# Editing a minibinder against a PqqD family protein

The target is a PqqD family protein from Alphaproteobacteria.

Target sequence: MSGSLQHIDGAKTNRPPRLTHQNTQKETTVSDLLQAKWRISDQAIANAVADETVILHLGNGTYYGLDPIGAKLWAALEAGERPAAICPALLDIYDVTPERLEADLRELLADLAANDLVEPA

Starting binder sequence: NFLSKDFEEIIKYLRENKDKVKKLLEEEDLKEELVPLVRLEKGDGIFSKYFDGEFLKEYPPGKGEESEEERKKKREERRKKFLLKIYKKLKKQ

This is the structural model for those sequences.
């Protein structure tokens, strides 16, 4: 057993950090996004393209695309289902751990919400 | 700004007619036009994580060094042209 001591010099100047996409650390939240109900924005129009989805946001004319997993999430939200409801079927189809699938779905929901495409119901 | 007012009215009309817009976007020629627009925006790095499908594959960005402002203007111009096309088709029905 080695001592794990590697000296870490944290000499830090008083310089504001650059804002980056550093929120990659997993923290348990009080609410579970996958168990919540979501409402699709009335400004969003979605169309299926094969097994993918294209979304047009009429508020600013921006387009979005969702791959097959995202398209299944979107269809579930259109049907009024909770996001967690699609996980069993996706786990049967894709070679992915439940933890990875759920993390990816939470990230997608957060991004859709940040772009005013969905909101908690 | 007169051009901004016209575009806001176009957007308002499309929002008031969402079901018709959705139905129009199911037509093959409009889908064929929309998919390349989405692919171009993916190539600009807008939403890379969710475009990893066969149909919406990323297109390469344009050649040369374009500034971020130039790319933004091109995106807005493409969006406006497409929305105007939808608007005109609905008005002529």
């Amino acid at each position: 057993m080695s001592g794990s001591l590697q000296h870490i010099d944290g000499a830090k100047t008083n310089r504001p950090p650059r804002l980056t996409h550093q929120n990659t650390q997993k923290e348990t939240t009080v609410s579970d996004l996958l168990q919540a109900k979501w409402r699709i924005s009335d400004q969003a129009i979605a169309n299926a393209v094969a097994d993918e989805t294209v979304i047009l946001h009429l508020g600013n004319g921006t387009y979005y695309g969702l791959d097959p997993i995202g398209a299944k999430l979107w269809a579930a939200l259109e049907a009024g289902e909770r996001p967690a409801a699609i996980c069993p079927a996706l786990l049967d189809i894709y070679d992915v751990t439940p933890e990875r699938l759920e993390a990816d779905l939470r990230e997608l929901l957060a991004d859709l919400a940040a772009n005013d495409l969905v909101e908690p119901a | 700004n007169f051009l901004s007012k016209d575009f806001e009215e176009i957007i308002k009309y499309l929002r008031e007619n969402k079901d018709k817009v959705k139905k129009l976007l199911e037509e093959e020629d409009l889908k064929e036009e929309l998919v390349p627009l989405v692919r171009l925006e993916k190539g600009d790095g807008i939403f890379s994580k969710y475009f990893d499908g066969e149909f919406l594959k990323e297109y390469p960005p344009g050649k040369g060094e374009e500034s971020e402002e130039e790319r933004k203007k091109k995106r807005e111009e493409r969006r406006k042209k497409f929305l105007l096309k939808i608007y005109k088709k609905l008005k002529k029905q």

All structures and binding changes here are computed by a model, not measured.

## The binder's helices and the target's strands

Q: What does Arg15Lys + Glu54Lys + Leu56Phe + Arg79Leu do to the starting binder, the first reference?

A: It is predicted to weaken binding. The variant cannot be placed reliably, so any explanation is inference. In helix 5, Arg79 lies against target Thr62 and Tyr63 and makes a backbone hydrogen bond with the latter. Leucine is shorter and uncharged, which may suit that spot less well.

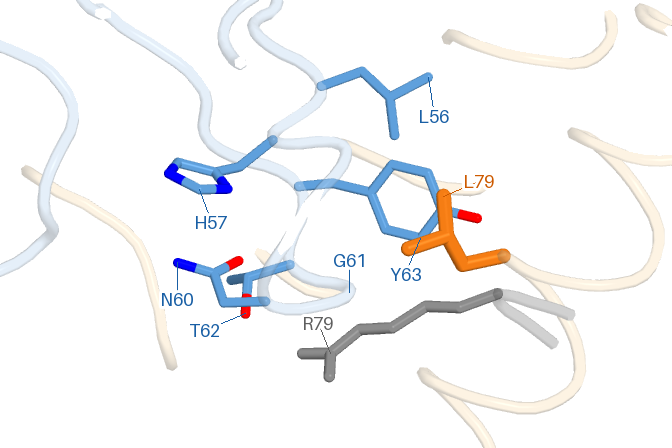
Arg79Leu near target Thr62 and Tyr63, with the old side chain gray, the new one orange and target residues blue. Each close-up shows one of several predicted models, with close polar atoms joined by dashes; some don't hold up in repeat predictions, and the text doesn't count them.

Q: How does Lys18Glu + Phe51Leu + Asp52Glu + Phe55Arg fare?

A: It is expected to be a much weaker binder, with no dependable pose. Lys18 in helix 2 donates hydrogen bonds to the backbone of target Asp42 and Ala44. Glutamate cannot do that and would bring negative charge near Asp42, a plausible cause among these edits.

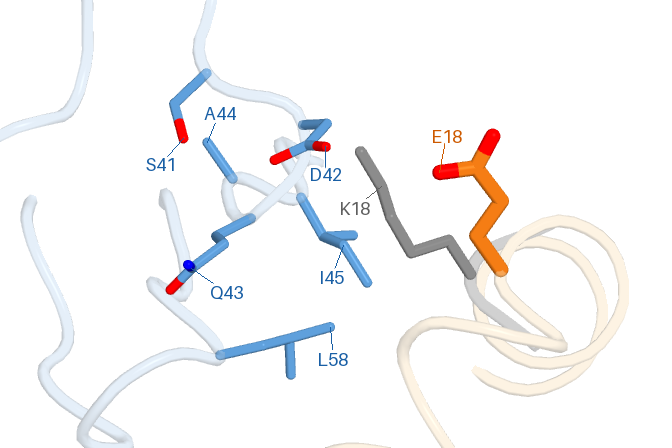
Lys18Glu, overlaid on the reference pose, near target Asp42, Ala44 and Ile45.

Q: What follows from Ile11His + Ile86Pro?

A: The pair is expected to hurt badly, and the model finds no convincing arrangement. Ile11 only grazes target Leu58, and Ile86 target Leu56, so lost contacts explain little. Proline may disrupt helix 5, or histidine may fit poorly in helix 1.

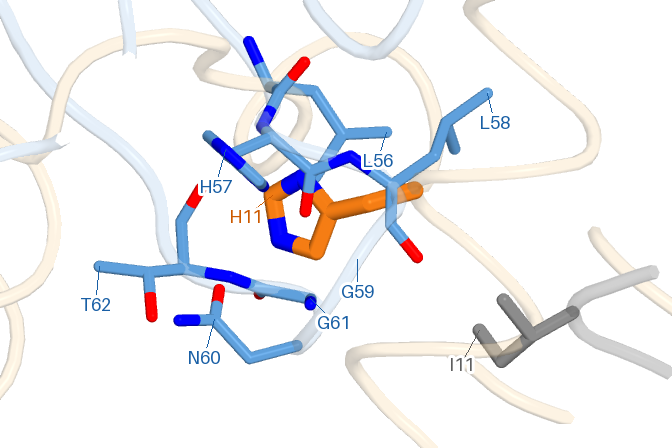
Ile11His, overlaid on the reference pose, beside target Leu58 and Gly61.

Q: What is the effect of Ile11Leu + Glu26Gln + Lys31Leu + Lys42Arg?

A: This set is predicted to strengthen binding and becomes the reference. In helix 3, Leu31 gives up lysine's hydrogen bond to the target Ala48 backbone and settles against target Asn47 and Val49, plausibly a better match for a partly nonpolar strand. Leu11 reaches target Gly61, Arg42 forms a salt bridge with target Glu52, and Gln26 stays peripheral. The credit cannot be divided among them.

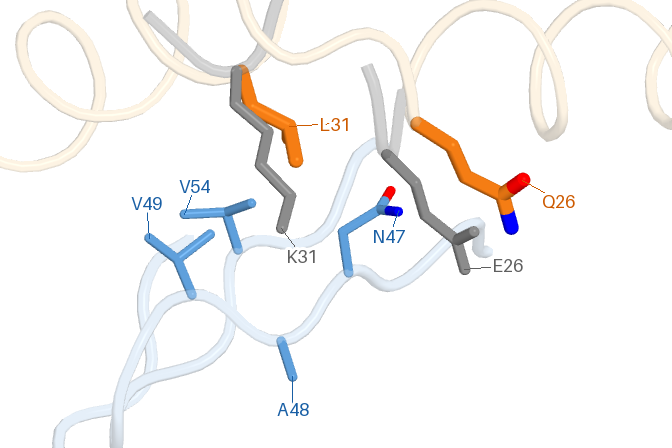
Lys31Leu and Glu26Gln near target Asn47, Ala48 and Val49.

Q: How does Leu31His + Val38Pro + Glu41Asp + Ile46Val compare with this reference?

A: It is far less likely to bind, by the model, and its position is uncertain. Val38 sits against target Val54, Tyr63 and Tyr64, and proline there could distort helix 3. Histidine makes position 31 more polar, while the other edits shorten Glu41, which hydrogen-bonds to target Tyr63, and Ile46, which meets target Tyr64 and Asn115.

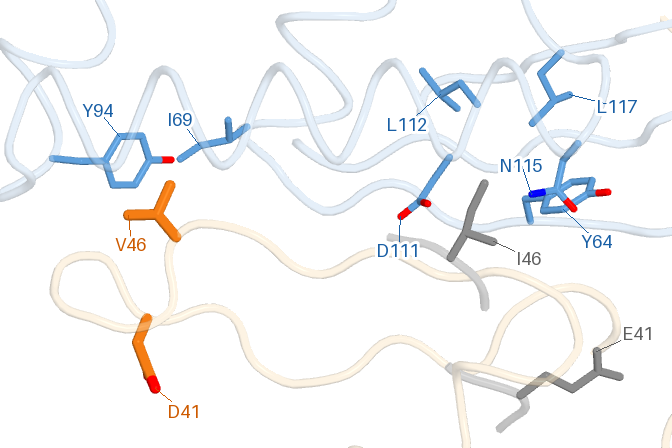
Ile46Val and Glu41Asp, overlaid on the reference pose, with target Tyr64, Asp111 and Asn115.

Q: What about Leu25Pro + Gln26Glu + Leu37Asn + Phe55Tyr?

A: Binding is predicted to weaken sharply, with no trustworthy pose to inspect. Proline may bend helix 2, and asparagine removes the nonpolar side chain that Leu37 lays against target Tyr63. Tyr55 adds only a hydroxyl to a ring that touches target Pro68.

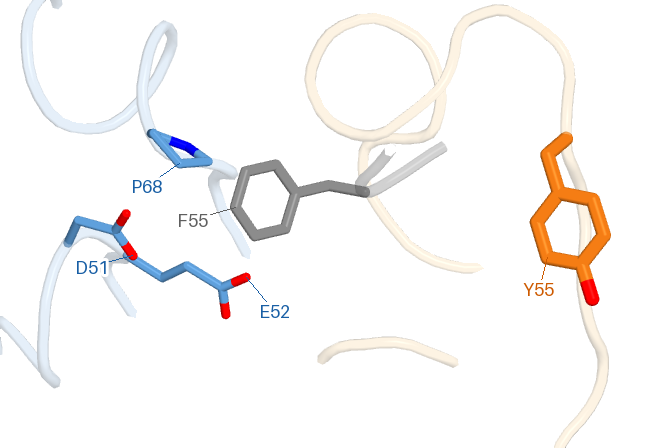
Phe55Tyr, overlaid on the reference pose, near target Glu52 and Pro68.

## Helix 1 and the loop after helix 3

Q: In the next round, what does Arg15Asp + Phe47Asn + Phe51Arg + Phe55Asp do?

A: Predicted binding is about unchanged, and the reference stays. Phe47 lies in a largely nonpolar patch including target Tyr64, Leu66, Leu108 and Leu112, of which Asn47 keeps only Leu108. Positions 51 and 55 lose steady contact, and position 15 moves from target Leu58 to Gln43 as the binder shifts. The contacts do not explain why this costs so little.

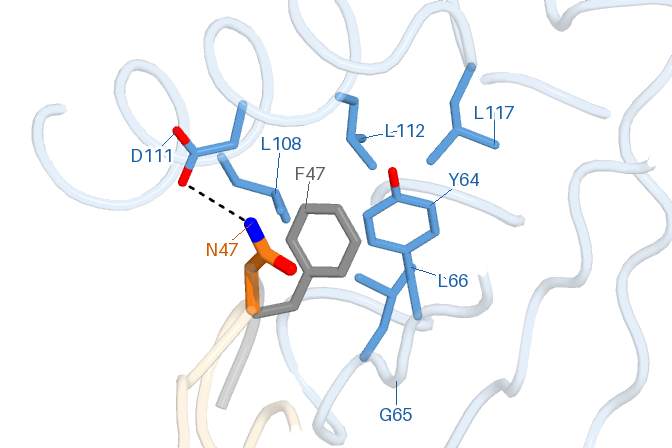
Phe47Asn with target Tyr64, Leu66, Leu108 and Leu112.

Q: Where does Arg15Leu + Glu41Asp lead?

A: The pair is expected to help, and the variant takes over as the reference. Leu15 loses arginine's hydrogen bond to the target Leu58 backbone but touches both Leu58 and Gln43. Asp41, though shorter, keeps the hydrogen bond and contact with target Tyr63. Either edit could be responsible, and the gain comes despite loss of the salt bridge from Arg42 to target Glu52.

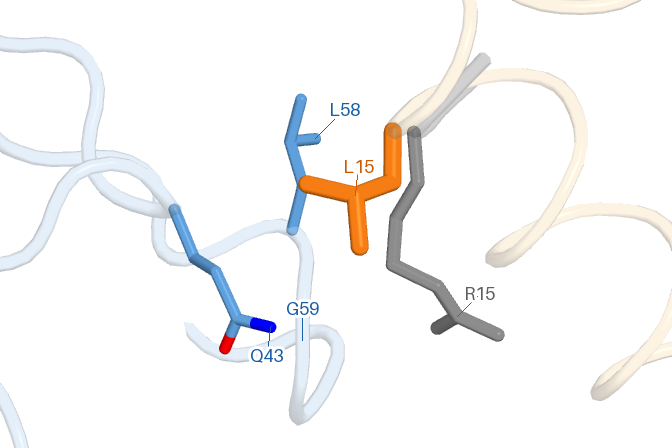
Arg15Leu beside target Gln43, Leu58 and Gly59.

Q: What happens with Leu11Lys + Leu31Lys + Leu37Pro + Tyr50Phe?

A: The variant is expected to be a far weaker binder. It sits in a different pose, with Lys31 no longer holding target Asn47 and Val49, and Pro37 away from target Tyr63. Phe50 lacks tyrosine's hydrogen bond to target Asp111. Its new contacts with target Tyr64 and Leu112, and Lys11's bond to the target Gly59 backbone, apparently cannot offset the damage to helix 3.

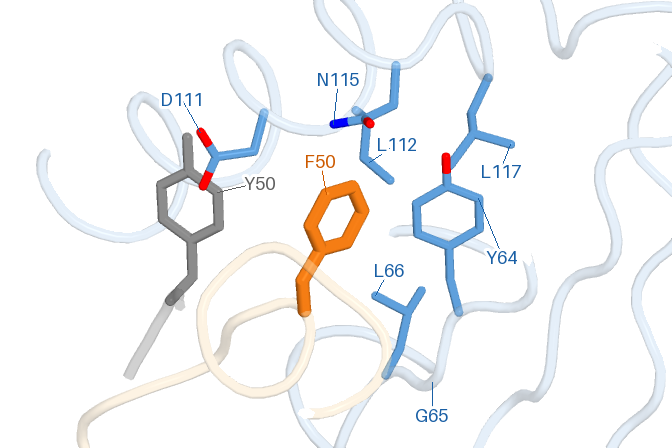
Tyr50Phe, with the earlier binder overlaid on the new pose, near target Tyr64, Asp111 and Leu112.

Q: How does the model judge Leu15Lys + Lys49Asn + Tyr50Phe + Asp52Gly?

A: These edits are expected to hurt. Lys15 keeps target Leu58 but loses Gln43. In the loop, Phe50 moves toward target Ile69, Asp104 and Leu105 without bonding to Asp111, and Asn49 has no stable partner. Glycine at 52 may also loosen the loop.

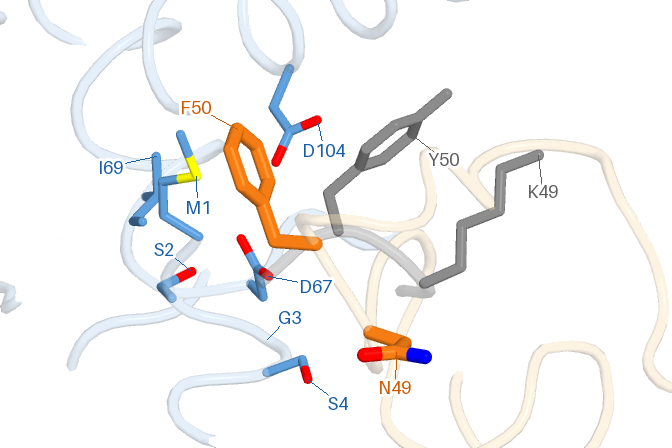
Tyr50Phe and Lys49Asn near target Asp67, Ile69 and Asp104.

Q: What does Leu15Arg + Phe55Ala change?

A: Predicted binding stays roughly level, so neither edit is kept. Arg15 hydrogen-bonds to the backbone of target Leu58 and Gly59, while Ala55 loses the ring's contact with target Glu52. The pose shifts, drawing Leu11 off target Gly61 and Tyr50 off target Glu107 and Leu108. Gains and losses may cancel.

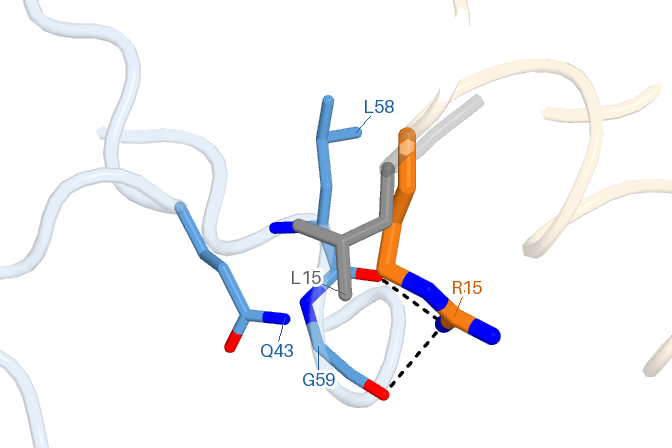
Leu15Arg beside target Gln43, Leu58 and Gly59.

## Around target Tyr63 and Leu58

Q: What comes of Val38Ile + Arg79Glu?

A: This variant is much less likely to bind, by the model, which cannot settle on a placement. Both original residues touch target Tyr63. Isoleucine may crowd the space beside target Val54 and Tyr64, while glutamate shortens position 79 and reverses its charge. This round cannot separate the two.

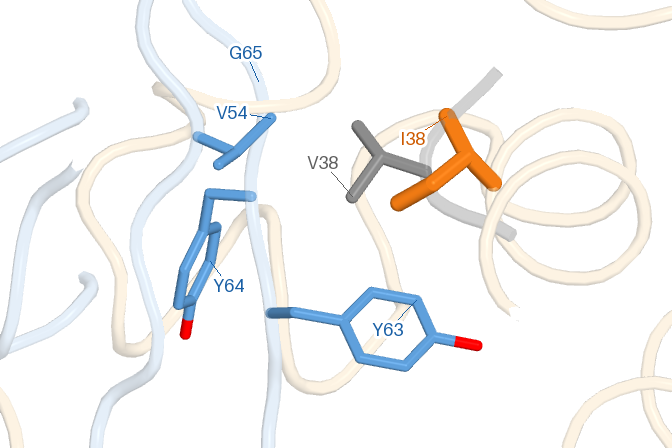
Val38Ile, overlaid on the reference pose, against target Val54, Tyr63 and Tyr64.

Q: How does Ser4Pro + Leu15Arg + Phe47Pro + Tyr50Glu perform?

A: It is expected to bind about as well as the reference, which stands. Pro4, Pro47 and Glu50 all lie in loops and make no lasting target contact. In a shifted pose, Arg15 bonds to the backbone of target Leu58 and Gly59, and Leu25 gains target Ile45 and Leu56. Those gains may make up for losing Tyr50's contacts.

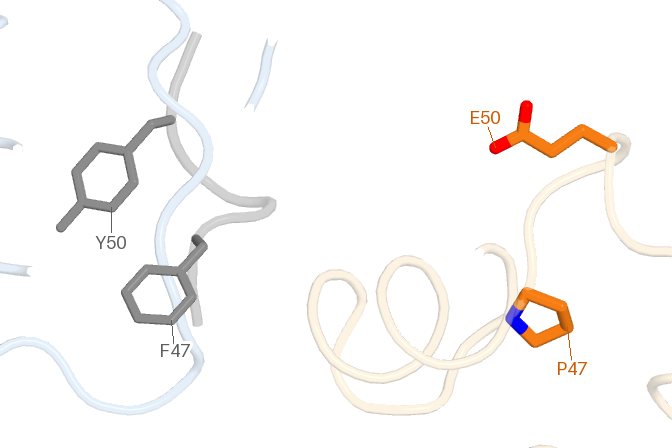
Tyr50Glu and Phe47Pro, with the earlier binder overlaid on the new pose and no target residue near enough to show.

Q: What is the result of Leu11Phe + Lys18Arg + Leu37Val + Phe47Met?

A: A large weakening of binding is predicted. Yet Phe11 still meets target Gly61, Val37 still meets target Tyr63, and Met47 touches target Gly65. Arg18 keeps the bond to the target Asp42 backbone but loses Leu58. The binder shifts and Val38 leaves target Tyr64, though such modest changes do not fully explain the drop.

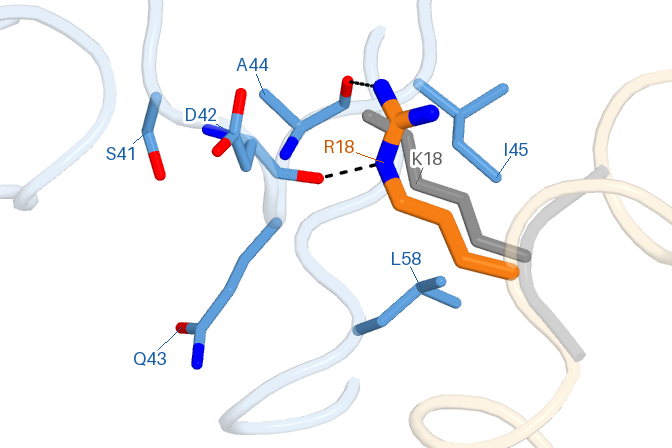
Lys18Arg near target Asp42, Ile45 and Leu58.

Q: And Leu11Ile + Leu15Lys + Gln26Glu + Leu31Lys?

A: These edits are expected to hurt greatly. Three of them undo changes from the fourth round. Lys31 keeps target Val49 but loses Asn47, and Ile11 only brushes target Gly61. Lys15 trades target Gln43 for Gly59, and Leu14 leaves target Leu58. Thinner nonpolar contact from helices 1 and 3 is a likely cause.

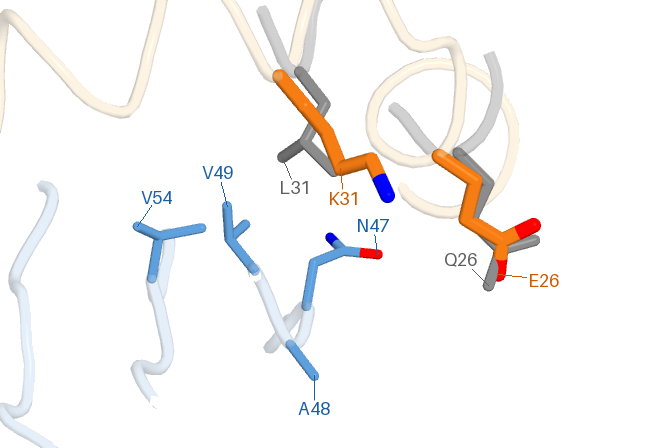
Leu31Lys and Gln26Glu near target Asn47 and Val49.

Q: What does Lys5Leu + Leu15Arg + Pro36Ile + Asp44Glu bring?

A: The variant is expected to be a stronger binder and becomes the reference. Arg15 bonds to the backbone of target Leu58 and Gly59, but it did so in earlier rounds without a net gain. Leu5 and Ile36 have no steady target contact, and Glu44 only skims target Thr62 and Tyr63. Removing proline may steady helix 3, where Val35 now reaches target Val54. Arg79 also gains a bond to the target Asn60 backbone.

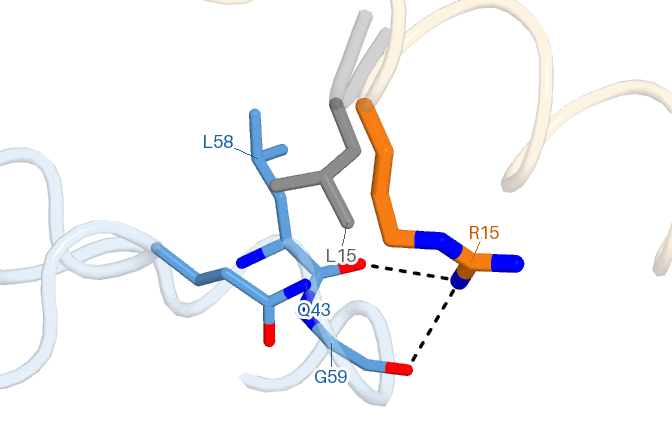
Leu15Arg with target Gln43, Leu58 and Gly59.

Q: How does Leu31Gln + Lys49Ala + Phe51Gln + Leu83Pro turn out?

A: It is predicted to weaken binding severely, so the reference is retained. Gln31 loses target Val49, and Ala49 loses lysine's salt bridge to target Glu107. Pro83 gives up target Leu56 and Gly61 and may distort helix 5, while Phe51 had little contact to lose. As the pose shifts, Val38 also leaves target Val54.

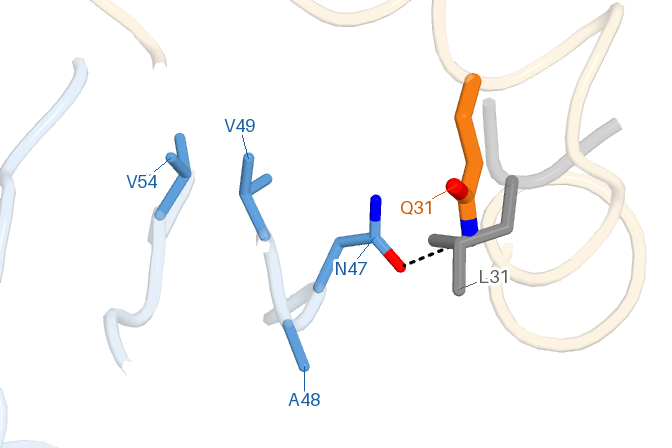
Leu31Gln near target Asn47, Val49 and Val54.

## The whole interface

The best design comes from the sixteenth round and is predicted to bind far more strongly than the start, with a confidently modelled interface. It carries Lys5Leu + Ile11Leu + Glu26Gln + Lys31Leu + Pro36Ile + Glu41Asp + Lys42Arg + Asp44Glu, with arginine restored at 15.

Final binder sequence: NFLSLDFEEILKYLRENKDKVKKLLQEEDLLEELVILVRLDRGEGIFSKYFDGEFLKEYPPGKGEESEEERKKKREERRKKFLLKIYKKLKKQ

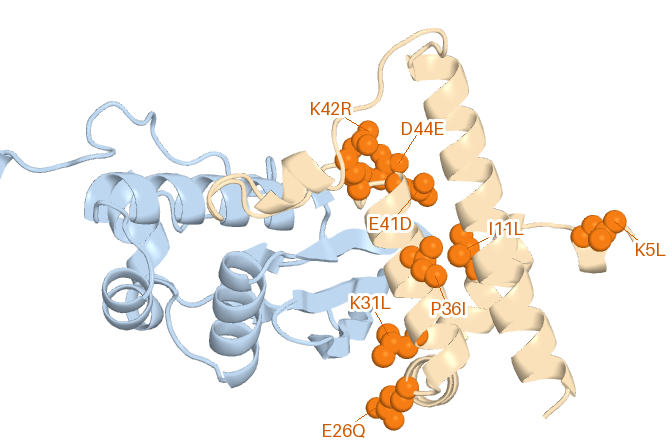
The final complex, with the target pale blue, the binder pale orange and side chains that differ from the start as orange spheres.

Edits always came in groups, so preferences at single positions are inferred. The predictions favor nonpolar side chains along the target's strands: binder Leu31, Leu34, Val35, Leu37 and Val38 over target Val49, Val54 and Tyr63, with binder Val21 on target Ile45 and binder Leu25 and Leu83 on target Leu56.

Around that core, they favor binder Asp41 hydrogen-bonding to target Tyr63, and long basic side chains that reach the target's loop backbone: Lys18 to Asp42, Arg79 to Asn60, and Arg15 to Leu58 and Gly59, although leucine also serves at 15. The binder's phenylalanines at 47, 51 and 55 appear more replaceable.

The predictions disfavor proline within the binder's helices, polar replacements for Leu31, and changes to Lys18, Leu37, Val38 or Arg79, even in sets where the substitutions look conservative.